# Tuning a minibinder against ribosomal protein uL23

The binder covered a patch of large ribosomal subunit protein uL23 from Planctomycetota that combines a short helix, a hydrophobic sheet face and an exposed strand edge, with lysines and arginines scattered around them. The 70-residue minibinder laid its second and third helices against this patch and ran its acidic tail along the strand edge.

Target sequence: MRDPRQIVLRPLLNEKGELLKQRVRAYPFEVAVSATKIEIRNAIEQIFDNVKVVAVRTMMRKGKMRRLRYKTGRTRHWKRALVFLSPDSTIDM

Starting binder: SEAEAARAMFNRAANALKSPFLRRPVRRIYREYLEATSPAVKRQIVAEARIVIDVLGEWDEAGDDEIFEQ

The predicted pose of the binder on its target:
Amino acid sequence: MRDPRQIVLRPLLNEKGELLKQRVRAYPFEVAVSATKIEIRNAIEQIFDNVKVVAVRTMMRKGKMRRLRYKTGRTRHWKRALVFLSPDSTIDM
Amino acid sequence: SEAEAARAMFNRAANALKSPFLRRPVRRIYREYLEATSPAVKRQIVAEARIVIDVLGEWDEAGDDEIFEQ
Repeated sequence: MRDPRQIVLRPLLNEKGELLKQRVRAYPFEVAVSATKIEIRNAIEQIFDNVKVVAVRTMMRKGKMRRLRYKTGRTRHWKRALVFLSPDSTIDM
Repeated sequence: SEAEAARAMFNRAANALKSPFLRRPVRRIYREYLEATSPAVKRQIVAEARIVIDVLGEWDEAGDDEIFEQ
């Protein structure tokens, strides 16, 4: 198994993320583009103690359009995941 | 009325969301709305629910859940 922190890269900490935690019991993360939903579950349960993941949903996001000198380019695509926890589990972010 | 508008919003959201993991919180928030006795509290629940529903819609468009255990 790959290092869990190479699979789950960072939490997505914003107002929308806080509402997902509070109202949905779901936690958004940026994850490796190559990560499968199974790898994401295993990584989350390994990184955080006493956490049970019941579902994972992933989304590919387009990179941002950037003007660099005299051309336009797109930054790299990235993947985000929404990790749903059992009612008895929480992640302190 | 405000009550009819709130009910329509919650029903429309629940009918549009494909994932049960995304629909269930919408139904839970509607129950909280119905149980609240203060009009000010009801309005606050509706305001927060609009934001939550918008966010859930973004994730529902993204794809399918992978469900583990249960």

All structures and binding outcomes here were computed by a model, and none was measured. Each variant was built on the best design so far, initially the starting binder. Changes always refer to the binder, and target residues are identified as such.

## 1. L56W, E66Y and E69Y

Leu56, in helix 3, rested on target Val24. In the tail, Glu66 lay against target Lys37 and made a backbone hydrogen bond with target Val56, while Glu69 only grazed target Lys52. The variant's predicted interaction lost strength against the starting design.

Trp56 spread onto target Leu20 and Arg23, and Tyr66 added target Ile38, but Tyr69 found no steady partner. The binder's Val52 also left target Arg23. Added bulk may have disturbed the helix packing, and removing acids may have weakened attraction to this basic surface.

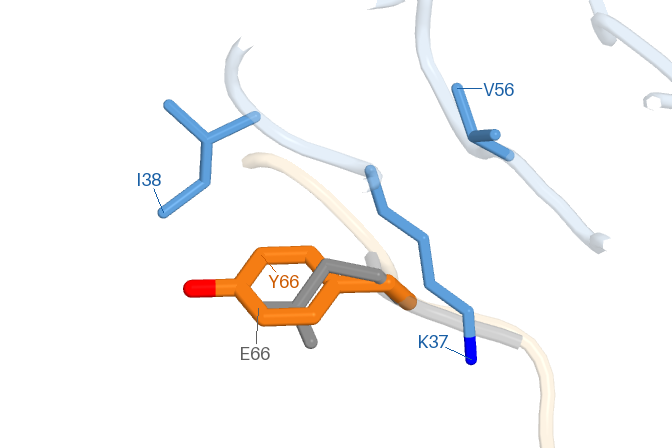
E66Y beside target Lys37, Ile38 and Val56, with the old side chain gray, the new one orange and target residues blue. These views use one predicted model apiece and draw its polar contacts as dashes; the discussion ignores those that don't recur across predictions.

## 2. P25S, E48K and E69D

Pro25, in helix 2, touched target Val24, Glu48 in helix 3 formed a salt bridge with target Arg23, and Glu69 barely met target Lys52. Compared with the starting design, this binder showed a loss of predicted affinity.

Ser25 kept its contact and Asp69 gained a salt bridge to target Lys52. However, Lys48 put a positive charge beside target Arg23, and that repulsion was the likeliest cost.

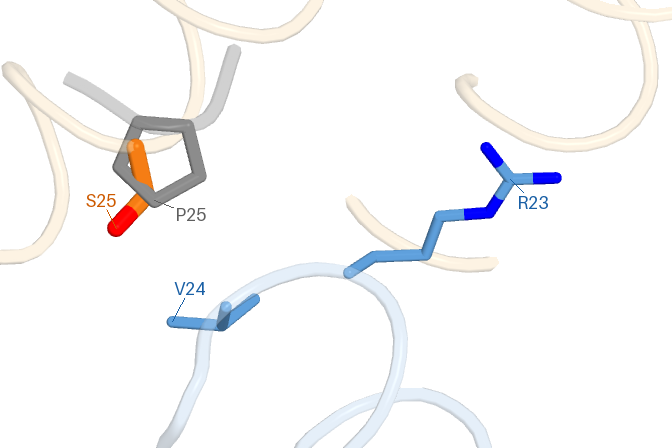
P25S near target Arg23 and Val24.

## 3. L56F and W59Y

Leu56 touched target Val24, while Trp59 in helix 3 covered target Arg57, Thr58, Met59, Arg80, Ala81 and Leu82 on the sheet. With these changes in the binder, predicted affinity fell.

Phe56 added target Leu20. Tyr59 hydrogen-bonded to target Arg80 but no longer packed against target Thr58, Met59 or Ala81. The hydroxyl may have held the ring in a position that covered less of the sheet.

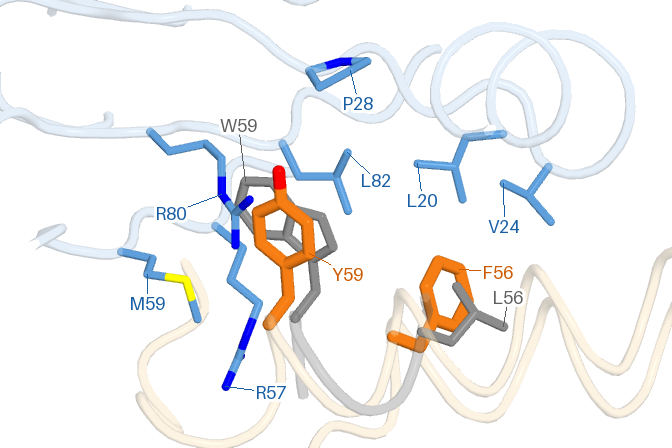
L56F and W59Y among target Leu20, Val24, Arg57, Met59, Arg80 and Leu82.

## 4. W59F and E66I

Trp59 again started on the sheet, and Glu66 lay against target Lys37 without a salt bridge. The model suggested that these changes left affinity higher than before, making this the best design so far.

Phe59 retained all of tryptophan's partners, and Ile66 kept both the packing and the backbone bond to target Val56. The binder's Leu22 also reached target Arg57. A compact, nonpolar ring may have seated better, and β-branched isoleucine suits an extended backbone, but their contributions could not be separated.

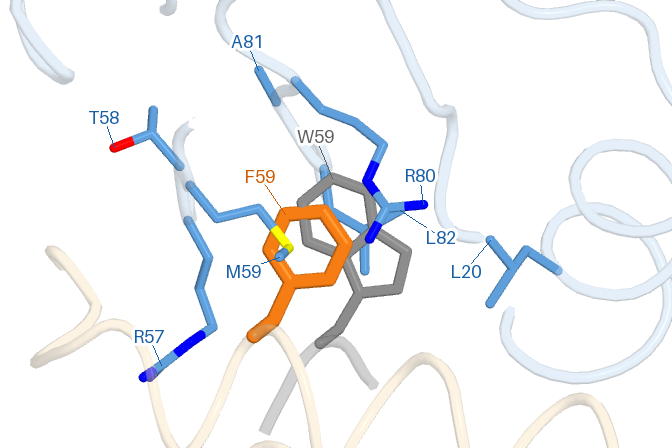
W59F against target Arg57, Thr58, Met59, Arg80, Ala81 and Leu82.

## 5. E58H and D65S

Glu58 in helix 3 and Asp65 in the tail formed salt bridges with target Arg80 and Arg57, respectively. Modelled in complex with the target, the variant appeared to be a weaker binder than the best design so far.

His58 still touched target Met59, and Ser65 hydrogen-bonded to target Arg57, but both salt bridges were gone. Neutral polar groups were probably poor substitutes for carboxylates here.

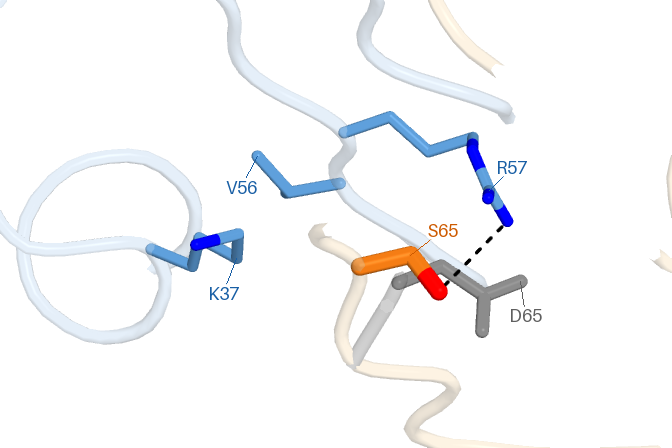
D65S near target Lys37, Val56 and Arg57.

## 6. F21Y and F68I

Phe21, in helix 2, packed against target Val54, Ala55 and Phe84. Phe68, in the tail, nestled between target Ile38, Arg41 and the strand from Val53 to Val56, with a backbone bond to target Val54. The variant was predicted to perform worse than the best design so far.

Tyr21 lost target Phe84, Ile68 made no lasting contact, and Ile66 lost its backbone bond. This suggested that the Phe68 ring had been holding the tail against the strand.

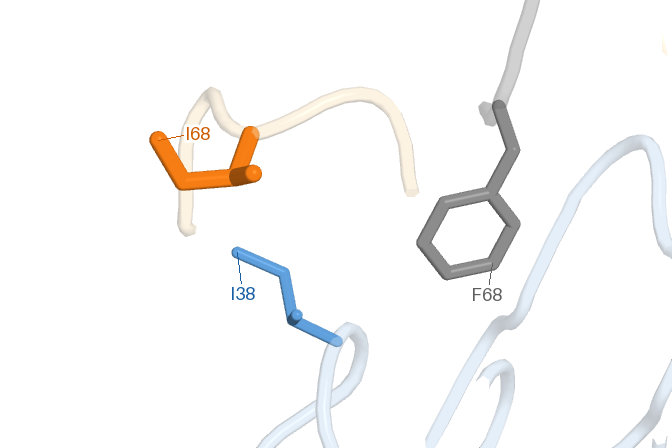
F68I near target Ile38, with the old binder superimposed on the new pose.

## 7. R28Y and L56Y

Arg28, in helix 2, hydrogen-bonded to the backbone of target Arg23, despite lying near the like-charged target Arg25. Leu56 touched target Val24. The computed interaction lost a great deal of strength against the best design so far.

The model could not place this binder reliably, so there were no contacts to interpret. Crowding at position 56 was plausible, given the earlier aromatic changes there, but losing Arg28 could also have mattered.

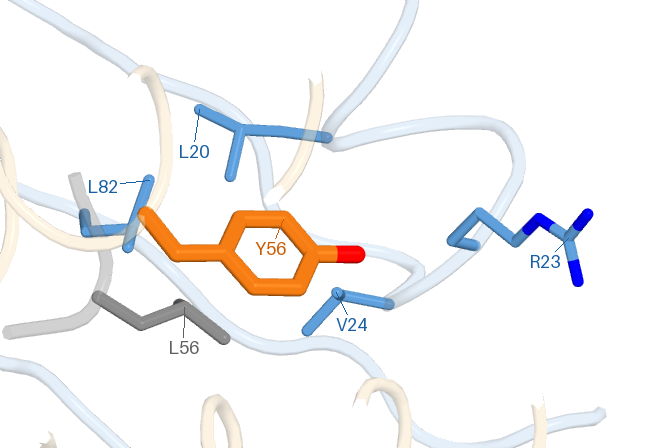
L56Y with target Leu20, Arg23, Val24 and Leu82.

## 8. F21S, V55F and F68L

Phe21 and Phe68 occupied their hydrophobic sites, and Val55 in helix 3 rested on target Leu20. Relative to the best design so far, this binder showed a large loss of predicted affinity.

Phe55 reached target Lys16 and Arg80 as well, but Ser21 scarcely met the sheet. Leu68 held only target Arg41 and Val54, and Ile66 again lost its backbone bond. A new ring apparently could not make up for removing the established ones.

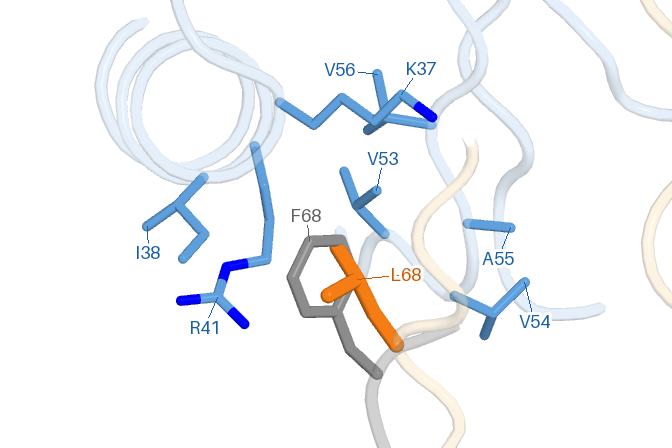
F68L among target Ile38, Arg41, Val53, Val54, Ala55 and Val56.

## 9. F21Y and E32R

Phe21 sat on target Val54, Ala55 and Phe84, and Glu32 in helix 2 formed a salt bridge with target Arg23. Once these changes went in, predicted affinity fell sharply.

Tyr21 only brushed those sheet residues, and Arg32 faced target Arg23 with a like charge. Both probably hurt, since tyrosine had also packed less fully in variant 6 and the charge reversal echoed variant 2.

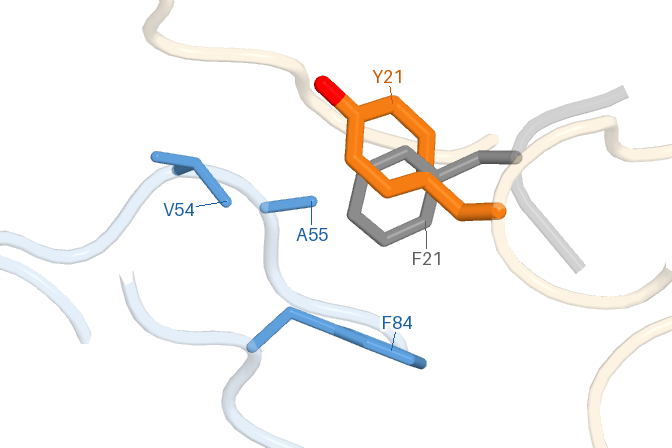
F21Y beside target Val54, Ala55 and Phe84.

## 10. I29E and I66E

Ile29, in helix 2, packed against target Arg23, and Ile66 against target Lys37. The model put this variant's affinity below that of the best design so far.

Glu29 formed a salt bridge with target Arg23, but the binder's Glu32 lost its own, so the new acid may merely have competed for the same partner. Glu66 kept isoleucine's contacts, leaving any effect of that reversion unexplained.

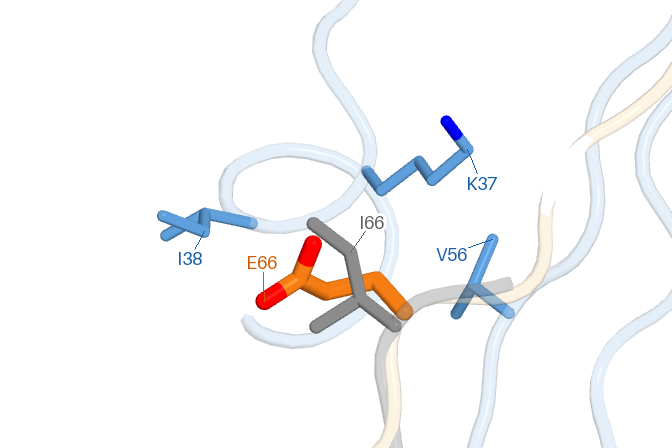
I66E near target Lys37, Ile38 and Val56.

## 11. L22I and E58R

Leu22, in helix 2, touched target Arg57 and Phe84. Glu58 touched target Met59 and paired with target Arg80. In the modelled complex, the variant looked like a much weaker binder.

Ile22 lost target Phe84, while Arg58 gave up the salt bridge and sat near target Arg61. As in variant 5, removing this acid probably cost attraction, now with repulsion added.

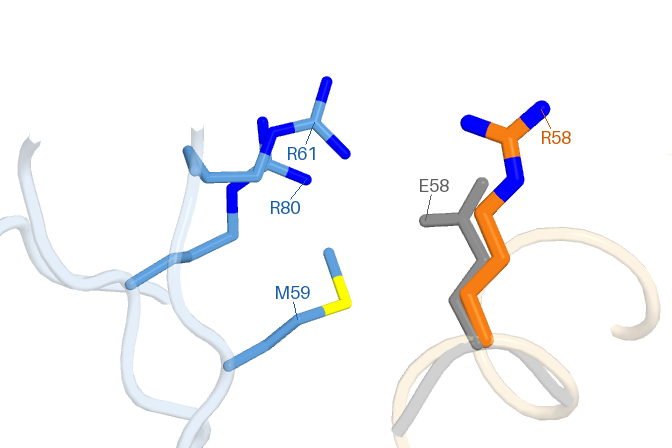
E58R among target Met59, Arg61 and Arg80.

## 12. S19L and L22F

Ser19, in a loop, barely reached target Arg57, and Leu22 lay against target Arg57 and Phe84. Against the target, the variant was predicted to do worse than the best design so far.

The binder's Leu19 remained peripheral, and Phe22 kept leucine's partners. The contacts did not explain the decline.

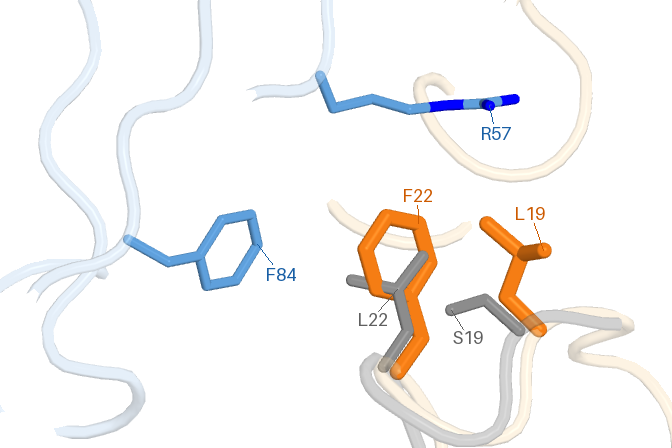
S19L and L22F near target Arg57 and Phe84.

## 13. A13G, P25Q and E48D

Ala13, in helix 1, had no steady target contact, and Pro25 touched target Val24. Glu48 packed against target Leu19 and paired with target Arg23. The predicted interaction gained a great deal of strength, and this became the best design so far.

Gly13 stayed off the interface and Gln25 kept its contact. Asp48 preserved the salt bridge while also packing against target Arg23. The binder's Ile29 and Val52 reached target Val24, although Leu56 left it. The shorter acid and the removal of proline may have let the helices settle more snugly, but no change was tested alone.

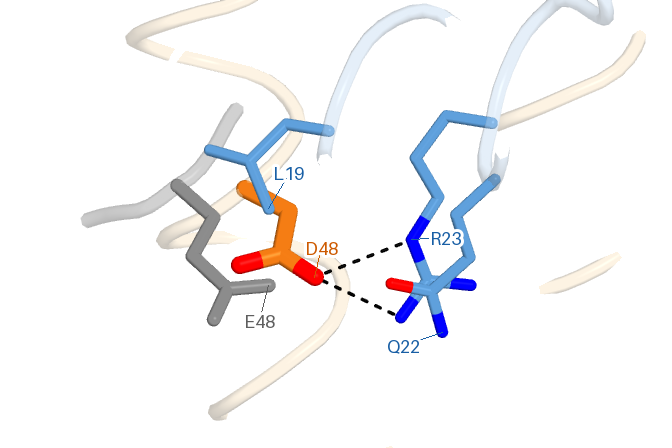
E48D beside target Leu19, Gln22 and Arg23.

## 14. G57R and I67V

Gly57, in helix 3, had no steady target contact, and Ile67 in the tail only skimmed target Val54 and Ala55. Compared with the best design so far, this binder showed a gain in predicted affinity, and both changes were carried forward.

Neither new side chain added contacts, but the binder's Phe21, Val52 and Ala62 picked up target Val54, Leu20 and Met59, respectively. The benefit was probably indirect, perhaps because replacing glycine steadied the helix.

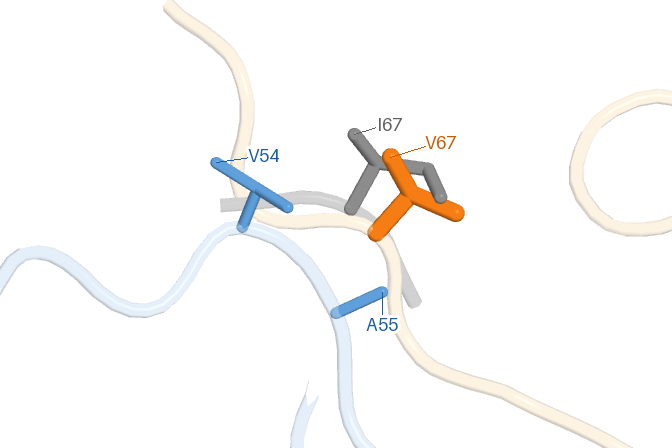
I67V beside target Val54 and Ala55.

## 15. F59L and F68V

Phe59 covered the sheet around target Met59 and Leu82, and Phe68 filled the site beside target Ile38. With these changes, predicted affinity dropped steeply.

Leu59 retained only target Met59 and Leu82 and lost its backbone bond to target Arg57. Val68 hardly touched the target. Hydrophobicity alone seemed insufficient where a broad ring had fitted.

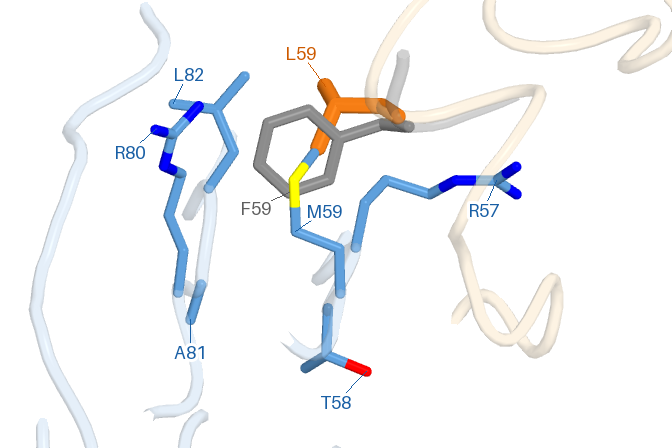
F59L with target Arg57, Thr58, Met59, Arg80, Ala81 and Leu82.

## 16. V55I and L56E

Val55 packed against target Leu20, while Leu56 now only skirted target Leu20, Leu82 and Phe84. The model suggested that these changes left affinity far lower than before.

Ile55 added target Lys16, and Glu56 just brushed target Val24. The likeliest problem was an unpaired charge in hydrophobic surroundings, which can be costly even where the original residue made little direct contact.

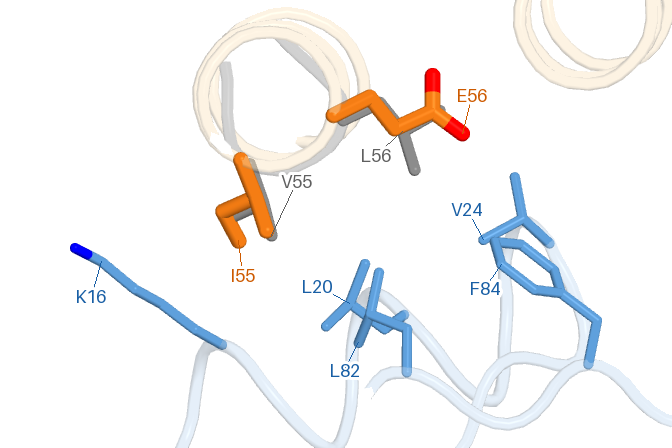
V55I and L56E among target Lys16, Leu20, Val24, Leu82 and Phe84.

## 17. I45W and D65Q

Ile45, in helix 3, barely met target Arg23, and Asp65 formed a salt bridge with target Arg57. Modelled with the target, the variant seemed a weaker binder than the best design so far.

Trp45 packed against target Arg23, apparently displacing the binder's Ile29 and Glu32, which both lost contact with it. Gln65, like serine earlier, traded the salt bridge for a hydrogen bond. Either effect could have contributed.

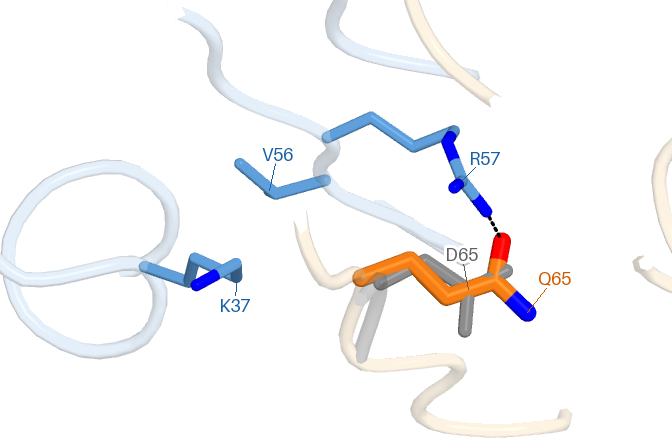
D65Q near target Lys37, Val56 and Arg57.

## 18. D48I and F68Y

Asp48 touched target Leu19 and paired with target Arg23, while Phe68 sat beside the strand edge. The variant was predicted to perform far worse than the best design so far.

Ile48 kept the packing but lost the salt bridge. Tyr68 only grazed target Val54 and lost the backbone bond, suggesting that this site had little tolerance even for an added hydroxyl.

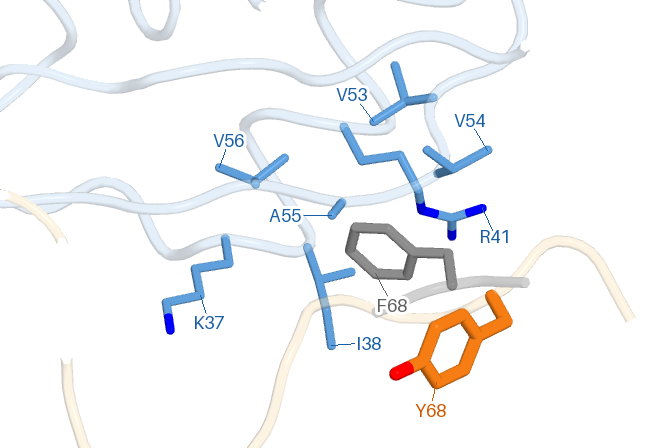
F68Y with target Ile38, Arg41, Val53, Val54, Ala55 and Val56.

## The final design and what the target favors

Variant 14 was the best overall, carrying A13G, P25Q, E48D, G57R, W59F, E66I and I67V. Its interface was modelled with confidence, and it was predicted to bind far better than the starting design.

Final binder: SEAEAARAMFNRGANALKSPFLRRQVRRIYREYLEATSPAVKRQIVADARIVIDVLREFDEAGDDIVFEQ

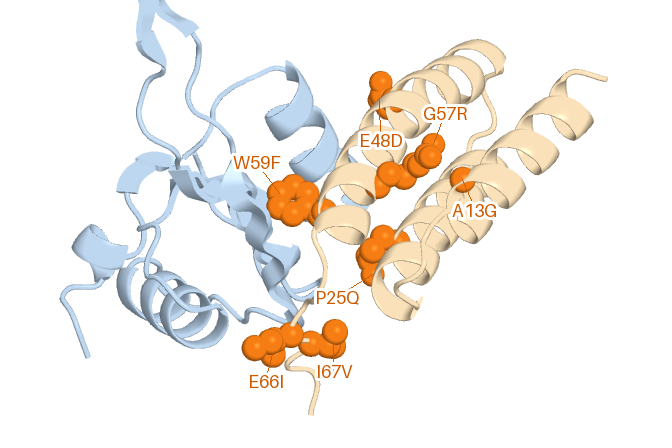
The final complex, with the target pale blue, the binder pale orange and side chains that differ from the start shown as orange spheres.

Because changes always came in groups, the position-by-position lessons are inferences. The predictions favored phenylalanine at binder positions 21, 59 and 68, covering the sheet near target Phe84, the sheet near target Leu82, and the site beside target Ile38. Phe68 appeared to secure the tail's backbone pairing with the target strand, with Ile66 alongside it. Modest aliphatic side chains suited the surrounding positions, namely Leu22, Ile29, Val55 and Leu56.

Around this core, the predictions favored acids facing the target's arginines: Glu32 and Asp48 for target Arg23, Glu58 for target Arg61 and Arg80, and Asp65 for target Arg57. They argued against neutralizing or reversing those charges, replacing the key phenylalanines with tyrosine or smaller residues, and putting an aromatic ring or an acid at position 56.